# Minibinder variants against D-alanine--poly(phosphoribitol) ligase subunit 2

The target is D-alanine--poly(phosphoribitol) ligase subunit 2 from Actinomycetes.

Target sequence: MTTTDVSWDAGFEQLLTSVLPRVTSPLDPALDLKAVGLDSMATIELLVRLEDQYDLEIPEGQLTGATFATPGALWAVLAAQRAGARA

Starting binder sequence: STALLEEVLSNLEPLHRENASYRTLRRYVRFMANDPDLTDEQRAAVLRVKRVIDDNEPEVRALGFNSADLIRRIIEEGARIIREEIRRQQ

All structures here are predicted, and each change in binding is a computational model's assessment of them, not a measurement.

1. F31N, in helix 2 of the binder, comes out far behind the starting design in the prediction. F31 lies against target residues S40, T43, I44, L63 and T64, whereas with asparagine the model cannot place the binder reliably. A small polar amide probably cannot cover the nonpolar surface that the ring buries. The starting sequence remains the working design, the one on which the next mutation is made.

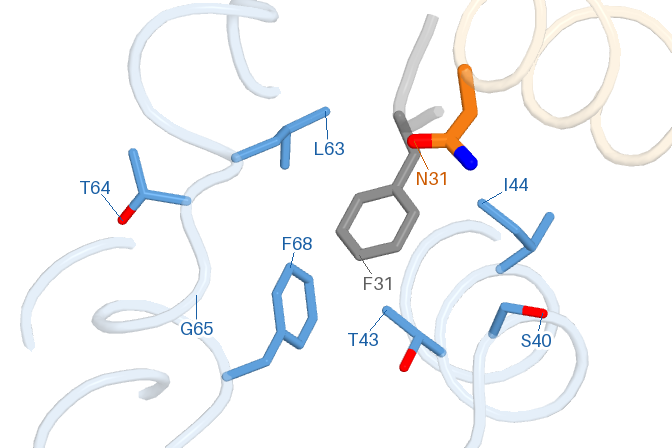
F31N beside target S40, T43, I44, L63 and T64, with the old side chain in gray, the new one in orange and target residues in blue. Dashes in these pictures mark polar contacts in a single prediction; a bond that most other predictions lack is treated as absent in the text.

2. F31I is a poorer predicted binder than the working design. The ring's packing against target I44, L63 and their neighbors again gives way to an uncertain binding mode, though the penalty is smaller than with asparagine. Hydrophobicity seems to count for something here, but a branched aliphatic chain lacks the reach and flat face of phenylalanine. F31 stays.

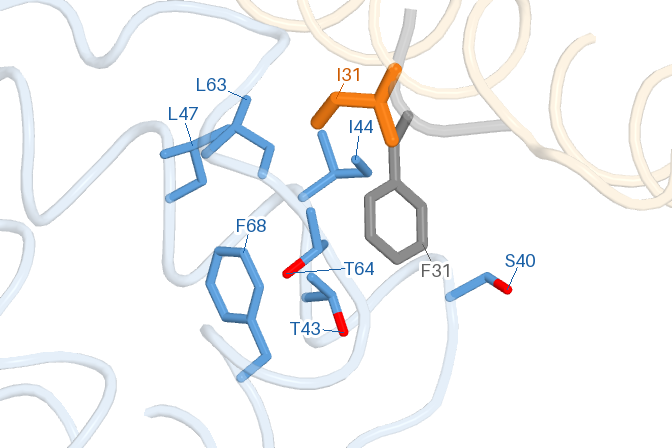
F31I among target residues including T43, I44, L47 and L63.

3. Y28I, also in helix 2, is expected to reduce affinity sharply. The tyrosine rests on S40, M41 and I44 of a target helix, and the isoleucine variant yields no dependable complex to compare with it. Positions 28 and 31 are about a helical turn apart, so their rings plausibly form one continuous packing surface. The mutation is dropped.

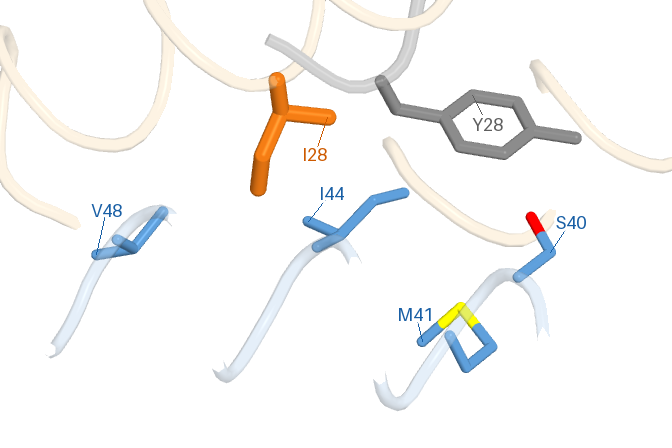
Y28I with target S40, M41, I44 and V48.

4. With Y28H, the design falls far behind in the prediction, and Y28 is retained. The model is unsure how this variant docks, so it cannot say whether histidine keeps tyrosine's contacts with target S40, M41 and I44. A ring alone appears insufficient, perhaps because imidazole is smaller and more polar.

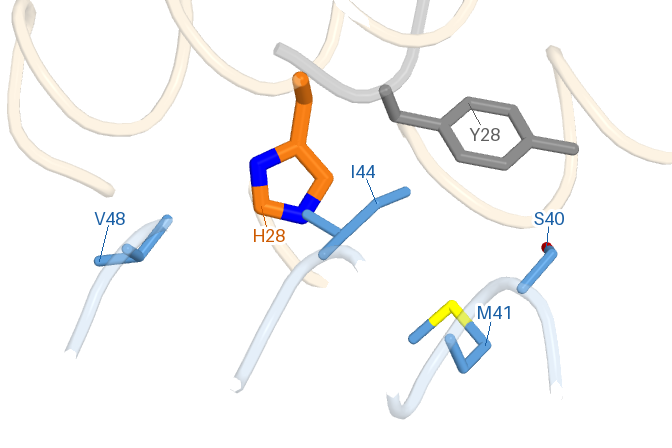
Y28H facing target S40, M41, I44 and V48.

5. F31A makes a much poorer predicted binder and is set aside. Alanine removes the whole ring that spans from target T43 and I44 to L63 and T64, and no well-defined complex results. A methyl group presumably leaves most of that space empty.

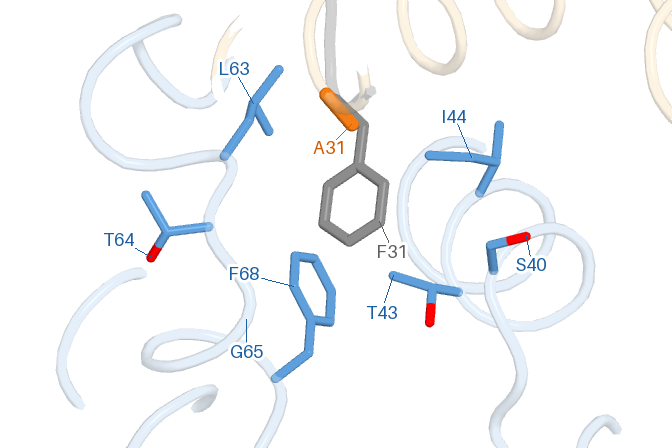
F31A, overlaid on the working design's pose, with target residues including T43, I44, L63 and T64.

6. R30V, in helix 2, is expected to enhance affinity greatly. Arginine packs against target E60 without forming a salt bridge, while valine keeps that contact and also touches target L63. The likely benefit is a compact nonpolar group against the leucine, in place of a long, flexible chain whose charge has no direct partner on the target. R30V enters the working design.

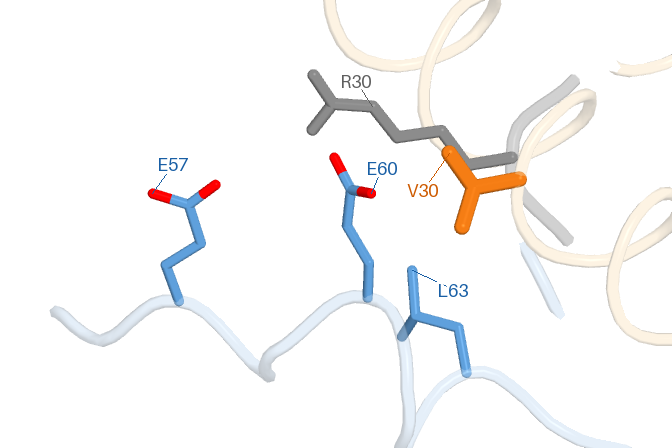
R30V near target E57, E60 and L63.

7. N11Y, in helix 1, leaves predicted affinity about where it is. Asparagine hydrogen-bonds to target S40 and touches M41. Tyrosine keeps only the M41 contact, and binder Y28 loses its own contact with that methionine. The larger ring may simply compensate for what it displaces, and N11 is kept.

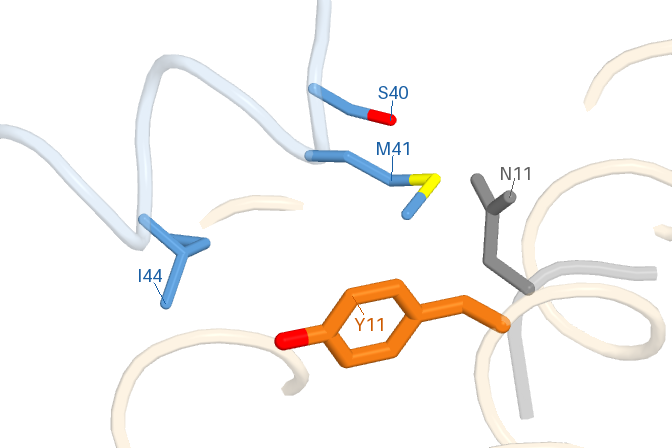
N11Y alongside target S40, M41 and I44.

8. F31Q comes out far behind the working design in the prediction. With V30 in place, F31 touches target G65 as well as S40, T43, I44, L63 and T64, but the glutamine variant has no trustworthy placement. Lengthening the amide relative to asparagine does not appear to make it a substitute for the ring, so F31 remains.

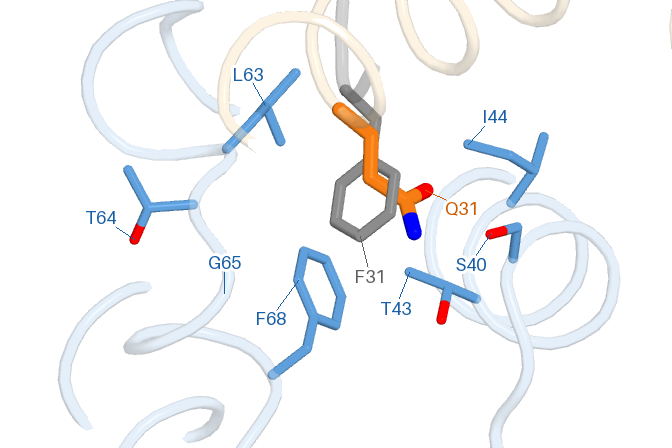
F31Q with target residues including I44, L63, T64 and G65.

9. Y28I, now made alongside V30, is expected to reduce affinity and is not adopted. Isoleucine holds on to target I44 but loses S40 and M41. Other contacts shift too: binder E7, N11 and F31 gain packing against target S40, I44 and F68 respectively, while binder R27 loses target L47 and binder F31 loses target S40. These adjustments apparently do not replace the tyrosine's coverage. The penalty is milder than in variant 3, possibly because V30 helps hold the complex together.

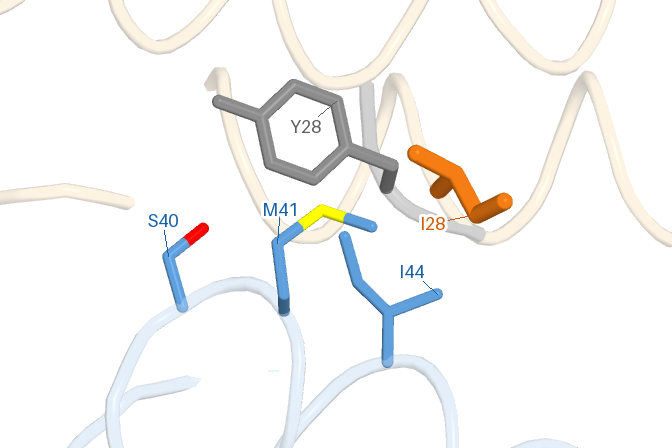
Y28I in the V30 background, with target S40, M41 and I44.

10. V30I is roughly level with the working design in the prediction. Both side chains contact target E60 and L63, and the extra carbon reaches no new residue. Either beta-branched hydrophobic residue seems to suit this spot, and V30 is carried forward.

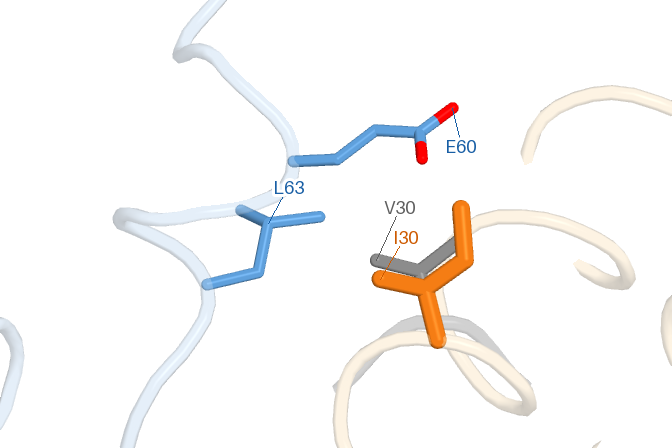
V30I next to target E60 and L63.

11. Y28N gives a poorer predicted binder. Like isoleucine, asparagine touches target I44 and gives up S40 and M41. In addition, binder N11 loses its hydrogen bond to target S40 and its packing against M41, and binder F31 no longer touches S40. This suggests that the tyrosine supports its neighbors' contacts as well as making its own. Y28 stays.

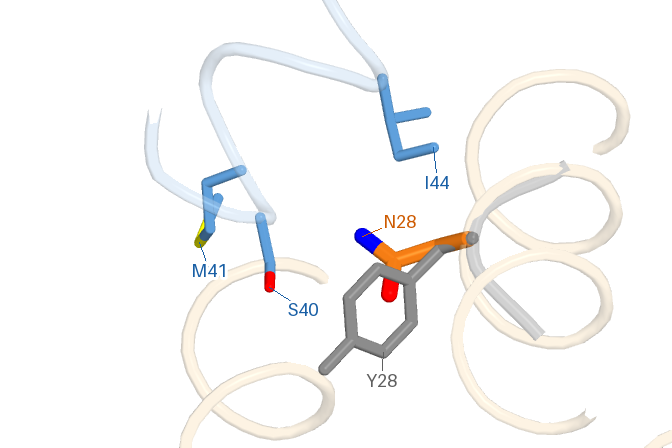
Y28N opposite target S40, M41 and I44.

12. A large drop in affinity is expected from F31H, which is discarded. Phenylalanine's contacts around target I44 and L63 are replaced by a complex too uncertain to interpret. As at position 28, histidine's ring is probably too small or too polar for the surface beneath it.

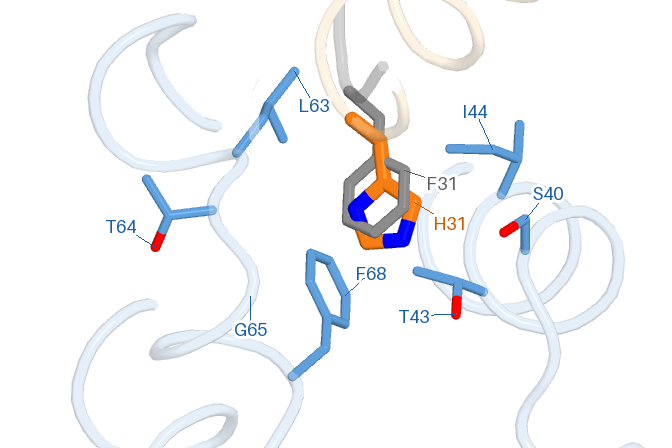
F31H amid target residues including T43, I44, L63 and F68.

13. R27K, in helix 2, comes out far ahead in the prediction. Both residues form salt bridges with target E51 and E57 and lie against L47, but lysine touches target I44 where arginine touches L63. Since the charge pairing is retained, the gain may come from a better fit of the slimmer aliphatic chain against I44 and L47, free of the broad guanidinium group. The working design now carries R27K and R30V.

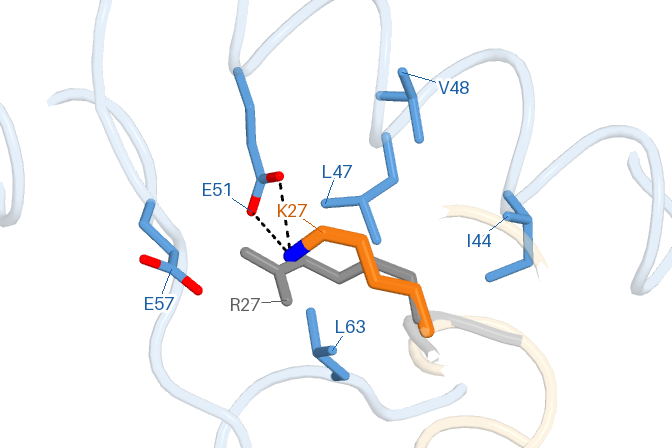
R27K with target residues including I44, L47, E51, E57 and L63.

14. P14R, in helix 1, is a better predicted binder. Proline makes no lasting contact with the target, whereas arginine reaches target M41. No salt bridge appears, so the benefit plausibly comes from the long side chain lying against the methionine. Removing a proline may also steady the helix, and this variant does not separate the two effects. P14R joins the working design.

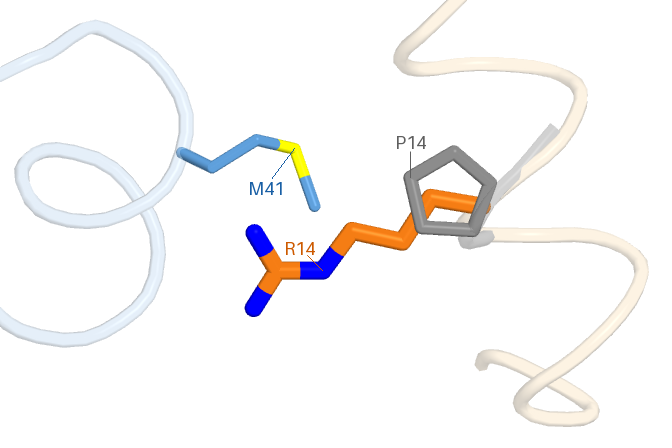
P14R beside target M41.

15. F31Y makes no appreciable difference to predicted affinity. Tyrosine covers the same target residues as phenylalanine: S40, T43, I44, L63, T64 and G65. Set against the other mutations at this position, the result points to a need for a six-membered aromatic ring, with room for a hydroxyl but no evident reward for it. The working design keeps F31.

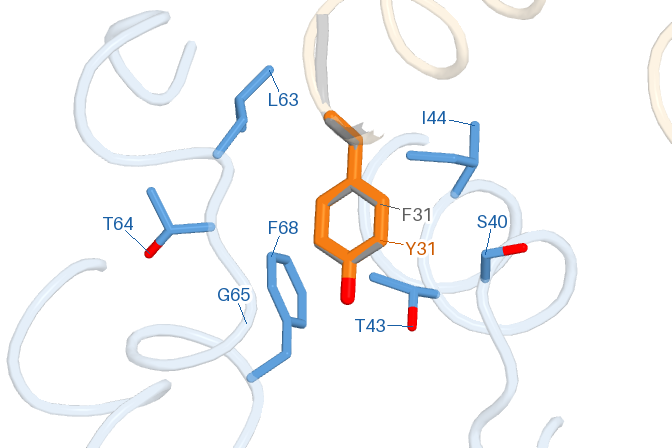
F31Y against target residues including S40, T43, I44, L63 and T64.

16. E7S, in helix 1, is about as good a predicted binder as the working design. Glutamate's hydrogen bond to target S40 disappears, serine finds no stable contact, and binder Y28 also stops touching S40. That hydrogen bond seems to contribute little, as is common for polar contacts that water can replace. E7 is left in place.

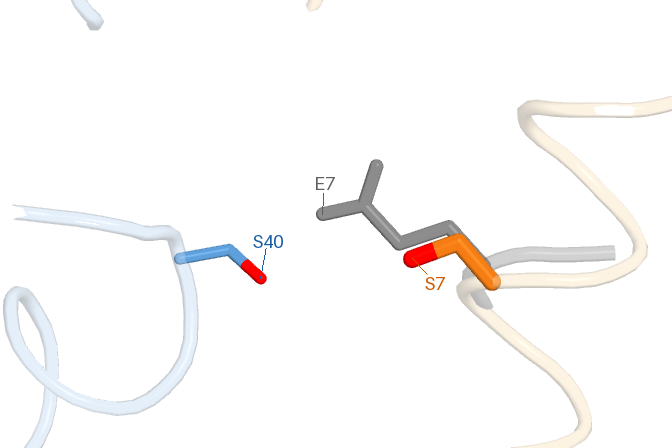
E7S near target S40.

17. With K27L, predicted affinity is essentially unchanged. Leucine keeps the packing against target I44 and L47 but cannot form the salt bridges to E51 and E57, and binder Y28 loses contact with target S40. Nonpolar fit may therefore matter more than charge at position 27, or leucine's greater hydrophobicity may offset the lost ion pairs. K27 is retained.

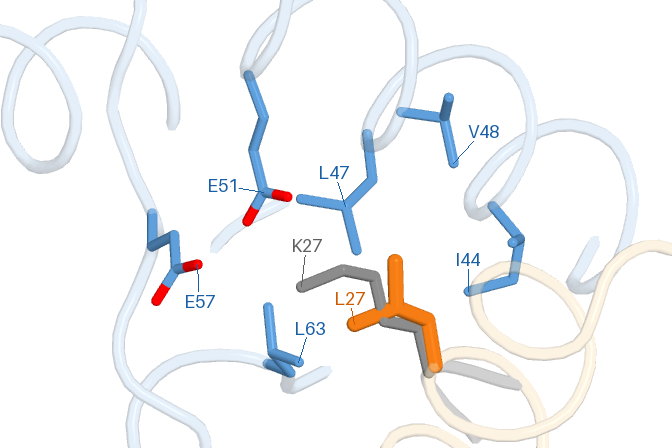
K27L among target residues including I44, L47, E51 and E57.

18. H16K, in helix 1, comes out about even in the prediction and is not carried forward. Neither histidine nor lysine makes a persistent contact with the target, which probably explains why the added charge has so little effect.

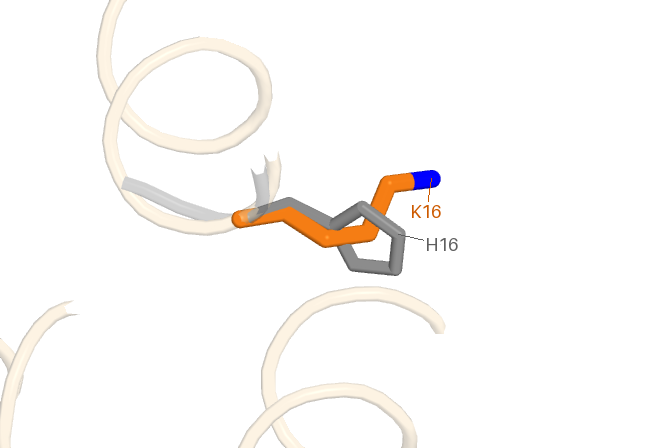
H16K on the binder, with no target residue near enough to be drawn.

The best design overall is variant 14, which combines P14R, R27K and R30V and comes out far ahead of the starting design in the prediction. Its complex is modelled with confidence.

Final binder sequence: STALLEEVLSNLERLHRENASYRTLRKYVVFMANDPDLTDEQRAAVLRVKRVIDDNEPEVRALGFNSADLIRRIIEEGARIIREEIRRQQ

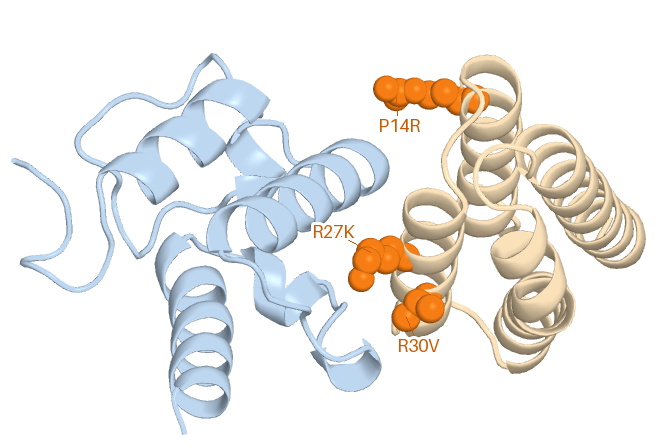
The whole final complex, with the target in pale blue, the binder in pale orange and the side chains changed by P14R, R27K and R30V as orange spheres.

Against this target, the predictions favor a binder whose helix 2 covers the largely nonpolar surface around target M41, I44, L47 and L63. Binder position 31 does best with phenylalanine or tyrosine, and position 28 prefers tyrosine to every replacement tried. Position 30 favors valine or isoleucine against target L63, and position 27 favors lysine or leucine against target I44 and L47.

Helix 1 adds packing around target M41, where arginine at binder position 14 is preferred to proline. The mutations tried at binder positions 7, 11 and 16 make little predicted difference. In the final model, binder R23 forms salt bridges with target E51 and D52, binder R26 pairs with target E60, binder N34 hydrogen-bonds to the backbone of target E60 and L63, and binder L15 touches target M41, but no variant tests how much these contribute.

The predictions argue against alanine, isoleucine, asparagine, glutamine or histidine at binder position 31, and against isoleucine, asparagine or histidine at 28. They also disfavor arginine at 27 and 30 despite the acidic target residues nearby, which suggests choosing these side chains for their fit before their charge.